Student: The target is an XRE family transcriptional regulator from Zymomonas mobilis: MGTVKLTPELMAQAMAEVDWDKIDAMTDEDIEQQIADNPDAAPLLNEKQQIGGMIQIIRRKLEMSQKAFAENFHLSIHALRDWEQGRRKPEQGTLNYLYVIRDNPDIVLRTIKHAA

The starting design is an 80-residue minibinder: MNLTEVMAVFKILDKNPEYSEHVKGYSTYYGAKTLLRDLARYGVSGPEEATLDDVFEVMGFAEKINPRLKKAVEILREVV

Folding the sequences together gives this model.
């Protein structure tokens, strides 16, 4: 059992070694080359996958299941499942709605409840 | 914990022979850039704004694409 202790000293030393200037200087081409050369490399997510991840983060922060999220925001649960898996992206109007939910979920929920 | 601290954890793990080969996907500067880029696209504005849960969400998507990353995610969960 290899238990690693994250002491304040080890963390401070390791944090000083994170070179954000070097990280920021990397291009998409550099990353694509690393992915091509290294089977362990973390992949670049495509647009559909990025949107899927965003929706999952929104839902997690609201502490809602897919069913609850679809019901509360009047979305198709079938569509929501597709979006979260990165299989397809929402139409632009729906995507804009999701951005508004991300930034103002309580206002959206009040508005929808009021309209009903 | 933020993304800088997560990267520090991966650097510590990379120096430990028991973990090193399992965390290569995230312990390199390329892994750090990939996480930063994906988090920014999710609307997380920078490494100090990224929560540990945000990082795990991005990694969860990444491991669906490349299952070799699953062990790195498991190790991070154990040590944080």
């Amino acid at each position: 059992m290899g238990t690693v202790k994250l002491t304040p000293e080890l963390m401070a030393q390791a944090m000083a070694e994170v070179d954000w200037d070097k990280i920021d200087a990397m291009t998409d081409e550099d990353i694509e080359q690393q992915i091509a050369d290294n089977p362990d490399a973390a992949p670049l997510l495509n647009e559909k996958q990025q949107i899927g991840g965003m929706i999952q983060i929104i839902r997690r922060k609201l502490e809602m299941s897919q069913k609850a999220f679809a019901e509360n925001f009047h979305l198709s649960i079938h569509a929501l499942r597709d979006w979260e898996q990165g299989r397809r992206k929402p139409e632009q109007g729906t995507l804009n709605y999701l951005y508004v939910i991300r930034d103002n979920p309580d206002i959206v929920l009040r508005t929808i409840k009021h309209a009903a | 914990m933020n993304l800088t601290e997560v990267m520090a954890v991966f650097k510590i793990l990379d120096k430990n022979p028991e973990y090193s080969e399992h965390v290569k996907g995230y312990s390199t500067y390329y892994g750090a850039k990939t996480l930063l880029r994906d988090l920014a696209r999710y609307g997380v504005s920078g490494p100090e704004e990224a929560t540990l849960d945000d990082v795990f969400e991005v990694m969860g998507f990444a491991e669906k694409i490349n299952p070799r990353l699953k062990k790195a995610v498991e190790i991070l969960r154990e040590v944080v």

How does it sit?

Tutor: Its first helix lies along the target's Met11, Met15 and Trp20. Helix 3 reaches from the target's Trp20 and Ile23 to Met54, while helix 4 meets target Leu45, Gln49 and Arg60. All structures and effects on binding here are predicted, not measured.

Student: Is the binder's Phe61 to Met mutant an improvement on the start?

Tutor: No, it's predicted to be on par. In helix 4, methionine keeps the ring's contacts with target Leu45 and Gln49 but loses Gly52, Gly53 and Gln85, which seem dispensable. In a tie, the current lead stays.

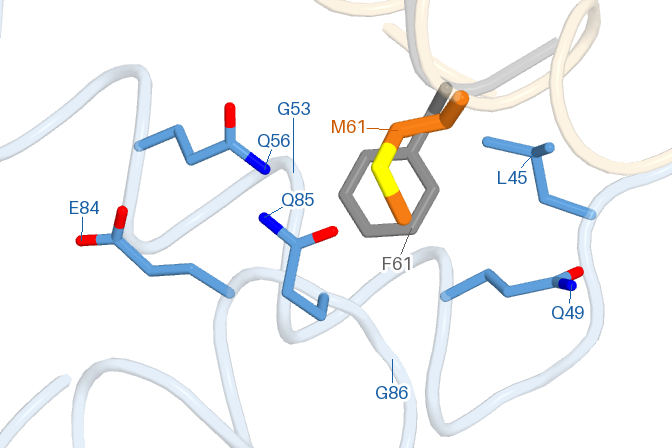
Phe61 to Met near target Leu45, Gln49 and Gln85, with the old side chain gray, the new orange and target residues blue. These views use one predicted model apiece and draw its polar contacts as dashes; a bond that most other predictions lack is treated as absent in the text.

Student: True or false: with Met7 to Arg and Lys33 to Tyr, the binder no longer binds as well.

Tutor: True, predicted binding is far worse. Met7 in helix 1 touched target Val18; Lys33 in helix 3 lay against target Ile23, Met26 and Ile31 and hydrogen-bonded to Asp24's backbone. The mutant cannot be placed reliably, and neither edit can be blamed alone. Both are dropped.

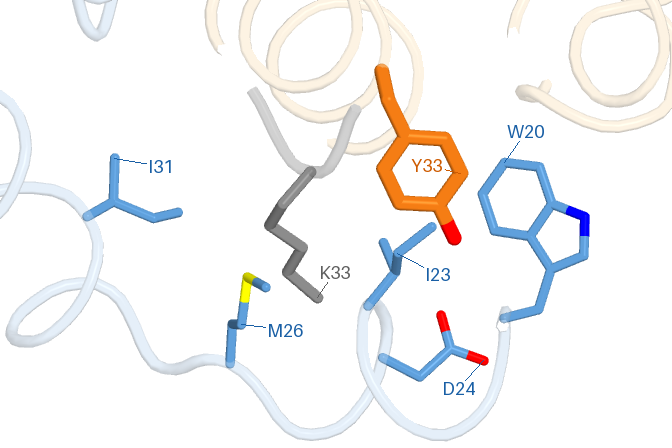
Lys33 to Tyr, overlaid on the earlier pose, near target Ile23, Asp24, Met26 and Ile31.

Student: Does Tyr29 to Asp with Leu36 to Met outperform the current lead?

Tutor: Yes, it's predicted to, and both helix 3 edits carry forward. Tyr29 rested against target Lys22, Ile23 and Met26; aspartate keeps Ile23 and forms a salt bridge with Lys22. Met36 touches target Trp20, as leucine did. The charge pairing may help, but the edits' effects can't be separated.

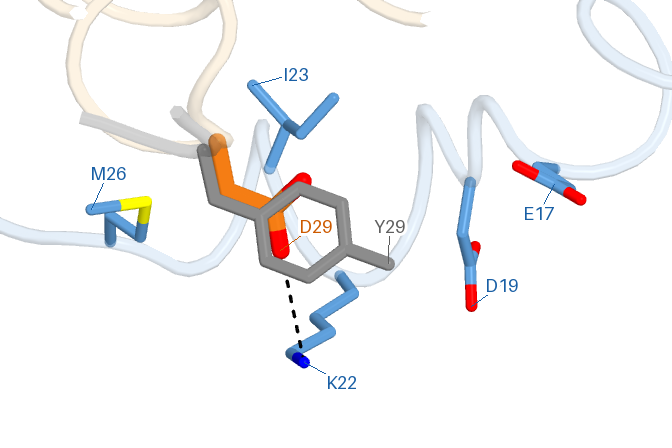
Tyr29 to Asp beside target Lys22, Ile23 and Met26.

Student: Does Ile65 to Asn hurt binding?

Tutor: No, modelled binding is essentially unchanged. This helix 4 position keeps target Gln49 and loses Pro43, so its hydrophobic contact seems to matter little.

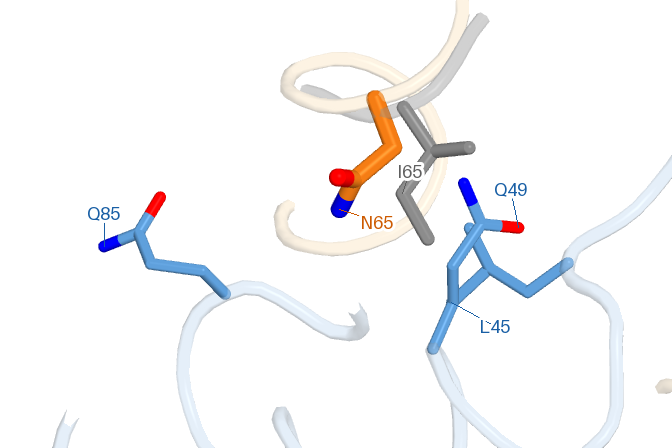
Ile65 to Asn near target Leu45 and Gln49, with the old binder overlaid on the new pose.

Student: Is Asn16 to Met an improvement?

Tutor: No, it's expected to be on par. The loop asparagine only grazed target Val4. Methionine settles against it, as does the binder's Val79, without evident benefit.

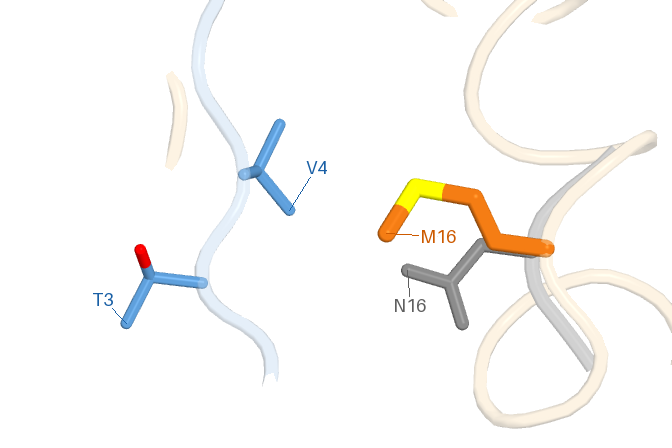
Asn16 to Met beside target Thr3 and Val4.

Student: True or false: Ile75 to Met weakens binding.

Tutor: False, it's predicted to bind just as well. Either hydrophobic side chain reaches from helix 5 to the target's Met1.

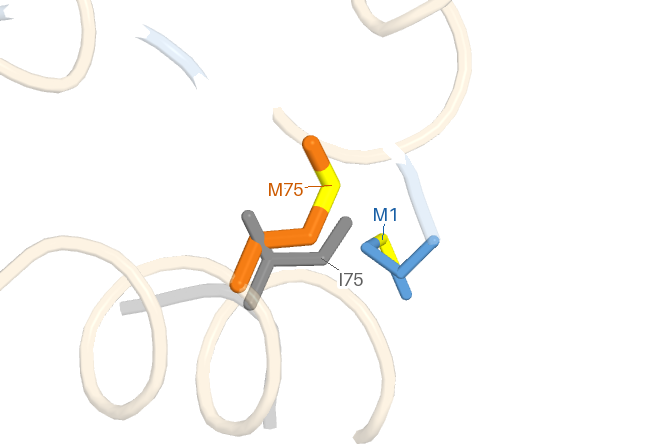
Ile75 to Met beside target Met1.

Student: Does Glu57 to Ile outperform the current lead?

Tutor: Yes, by a large predicted margin, and it becomes the current lead. In helix 4, glutamate touched target Gln56 and Ile57, bonded to the latter's backbone and paired with Arg60. Isoleucine gives up those polar bonds but stays against Gln56. Nearby, binder Val44 now meets target Ile57, and the backbones of binder Gly43 and Phe61 gain hydrogen bonds to target Lys61 and Gln49, respectively. A hydrophobic residue may seat this region better, outweighing the salt bridge.

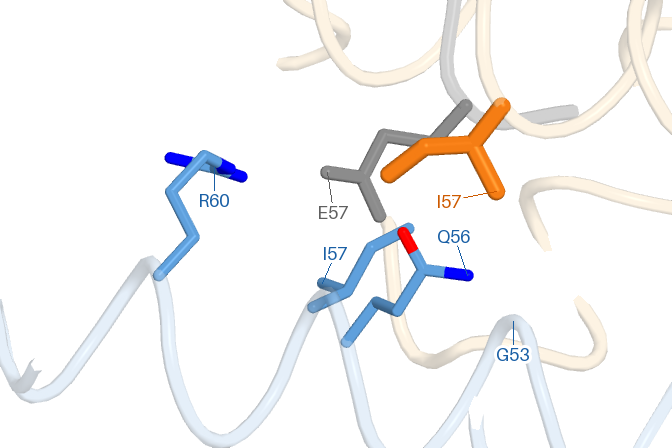
Glu57 to Ile among target Gln56, Ile57 and Arg60.

Student: Does Lys33 to Met hurt binding?

Tutor: Yes, predicted binding suffers greatly, so lysine stays. Methionine still lies against target Ile23, Met26 and Ile31, but cannot donate the hydrogen bond to Asp24's backbone. Binder Leu3 and Thr4 also lose contacts with target Trp20. Lysine's charged tip apparently supplies something packing alone cannot.

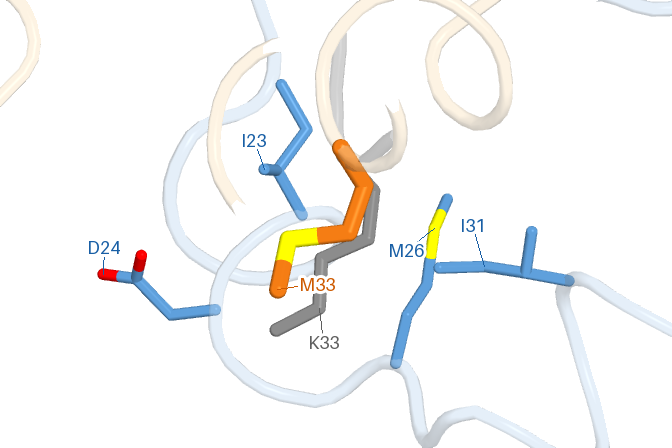
Lys33 to Met among target Ile23, Asp24, Met26 and Ile31.

Student: Is Glu78 to Asp an improvement?

Tutor: No, computed binding is on par. The helix 5 glutamate hardly reached target Met1, and the shorter aspartate has no consistent contact, so there was probably little to lose.

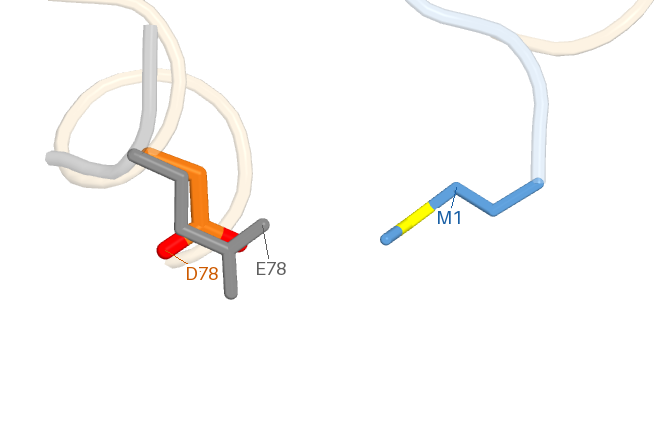
Glu78 to Asp with target Met1.

Student: True or false: with Tyr42 to Met, the binder falls behind the current lead.

Tutor: False, it's predicted to bind better, and the edit is kept. In helix 3, methionine loses tyrosine's hydrogen bond to the target's Gln49 backbone but still covers Gln50, Gly53, Met54 and Ile57. A flexible chain may fit that surface better than a rigid ring.

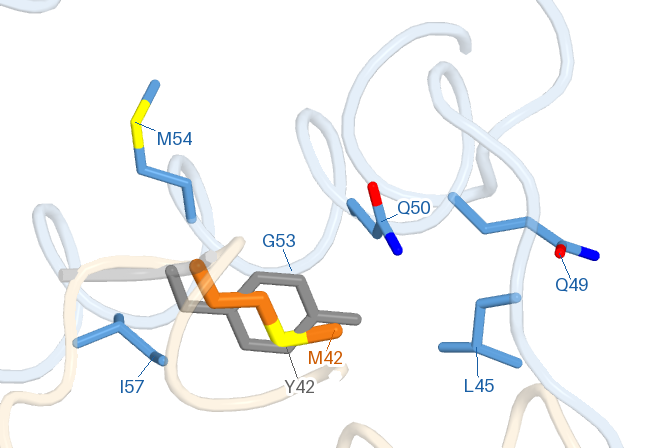
Tyr42 to Met against target Gln50, Gly53, Met54 and Ile57.

Student: Does Lys33 to Ile with Phe61 to Asp outperform the current lead?

Tutor: No, it's predicted to underperform, so neither is kept. Ile33 retains lysine's packing but loses the bond to target Asp24. Asp61 keeps target Leu45 and Gln49, adds a backbone hydrogen bond to Gln49 and loses Gln85. The missing lysine tip could be responsible, as could a charge beside the target's leucine.

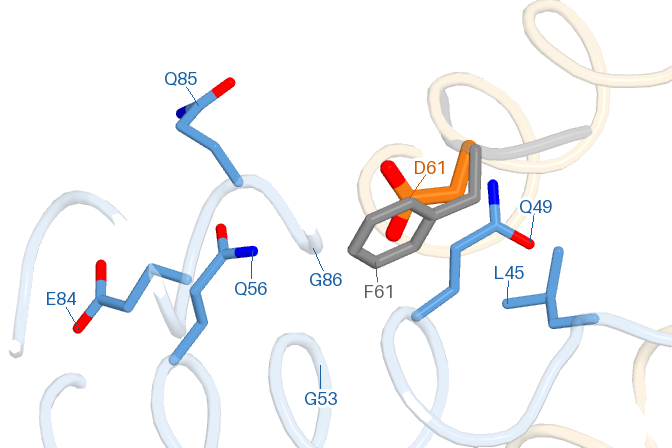
Phe61 to Asp near target Leu45, Gln49 and Gln85.

Student: Does Met7 to Val hurt binding?

Tutor: No, predicted binding is much the same. Valine preserves methionine's contact with target Trp20 and adds Val18, so a smaller hydrophobic residue seems sufficient.

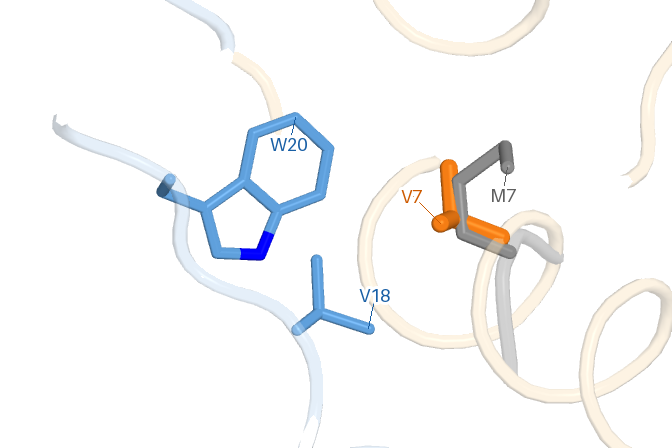
Met7 to Val beside target Val18 and Trp20.

Student: Is Arg37 to Val with Leu69 to Tyr an improvement?

Tutor: No, it's modelled as on par. Val37 in helix 3 keeps target Leu44 but forfeits the salt bridge to Asp28. Tyr69 in helix 5 keeps target Ala42, adds Pro43 and hydrogen-bonds to the Asp40 and Ala41 backbones, while binder Asn66 loses its bonds to that loop. Gains and losses may cancel.

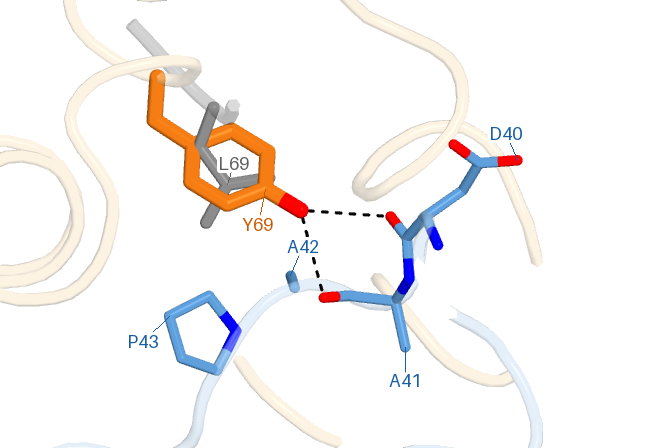
Leu69 to Tyr along target Asp40, Ala41, Ala42 and Pro43.

Student: True or false: Glu18 to Tyr weakens binding.

Tutor: False, it's expected to bind just as well. This loop position trades a hydrogen bond to the target's Gly2 backbone for packing against the same residue.

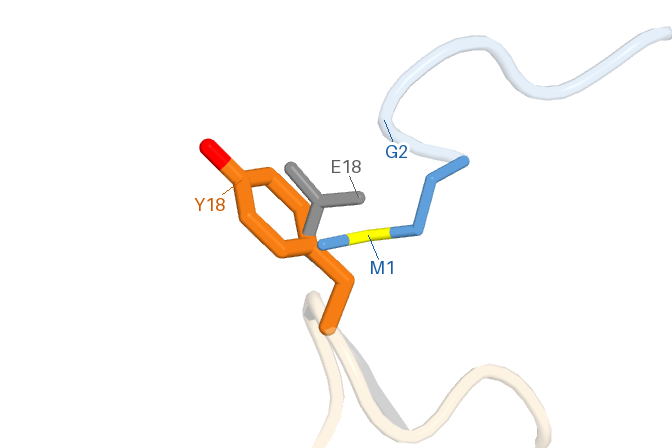
Glu18 to Tyr beside target Met1 and Gly2.

Student: Does Gly25 to Tyr outperform the current lead?

Tutor: No, they're predicted to perform alike. The loop glycine only skimmed target Asp40 and Ala42, whereas tyrosine lies across both and Ala41. The contacts don't explain why that brings no gain.

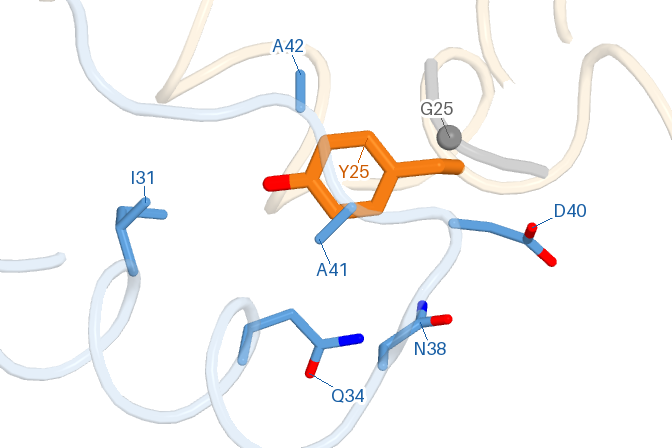
Gly25 to Tyr near target Asp40, Ala41 and Ala42.

Student: Does Arg68 to Phe hurt binding?

Tutor: No, computed binding is essentially unchanged. In helix 5, phenylalanine still touches target Pro39 and Asp40. The lost salt bridge to Asp40 may be worth little because water competes for those charges.

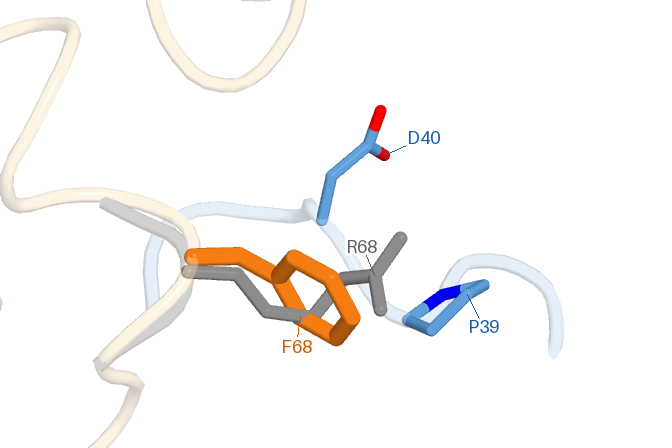
Arg68 to Phe beside target Pro39 and Asp40.

Student: Is Glu18 to Ile with Phe61 to Tyr an improvement?

Tutor: No, it's predicted to be on par. Ile18 exchanges the bond to target Gly2 for contact with Met1. Tyr61 keeps target Leu45 and Gln49, loses Gln85, and hydrogen-bonds to Gln56 and the backbones of Gly52, Gly53 and Glu84. Those bonds may merely repay the cost of taking a hydroxyl out of water, though the edits could also offset each other.

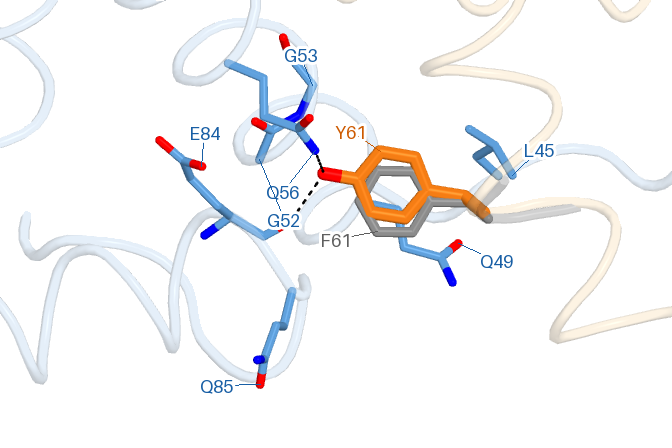
Phe61 to Tyr among target Gly52, Gly53, Gln56 and Glu84.

Student: Which design ranks best overall?

Tutor: The one carrying Tyr29 to Asp, Leu36 to Met, Tyr42 to Met and Glu57 to Ile, predicted to bind far better than the start: MNLTEVMAVFKILDKNPEYSEHVKGYSTDYGAKTLMRDLARMGVSGPEEATLDDVFIVMGFAEKINPRLKKAVEILREVV

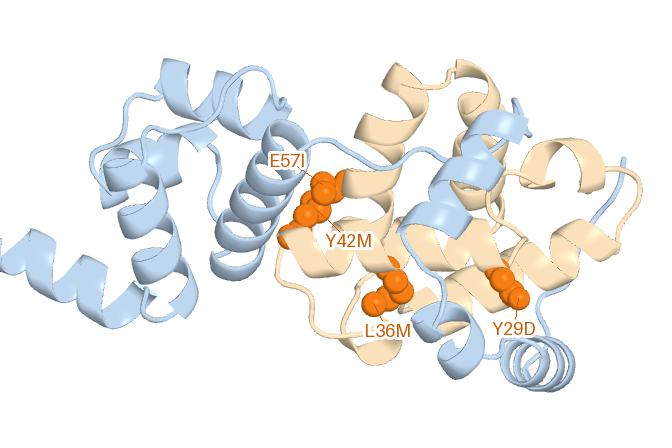
The final complex, with the target pale blue, the binder pale orange and the changed side chains as orange spheres.

Student: What does this target want from a binder?

Tutor: The predictions favor hydrophobic contact from helices 1 and 3 around the target's Met11, Trp20 and Ile23, with lysine at binder position 33 to both pack and reach the target's Asp24 backbone. Against the target helix spanning Gln50 to Arg60, they favor methionine at binder position 42 and especially isoleucine at 57. Binder Asp29, facing target Lys22, and Met36, on target Trp20, are favored as a pair.

Binder position 61 accepts phenylalanine, methionine or tyrosine, while extra contacts with the target's N-terminus or its loop around Ala42 bring no predicted gain. Avoid replacing binder Lys33, since every mutant lacking it fares worse. Be wary too of arginine at 7 and aspartate at 61, although each appears only alongside a Lys33 edit.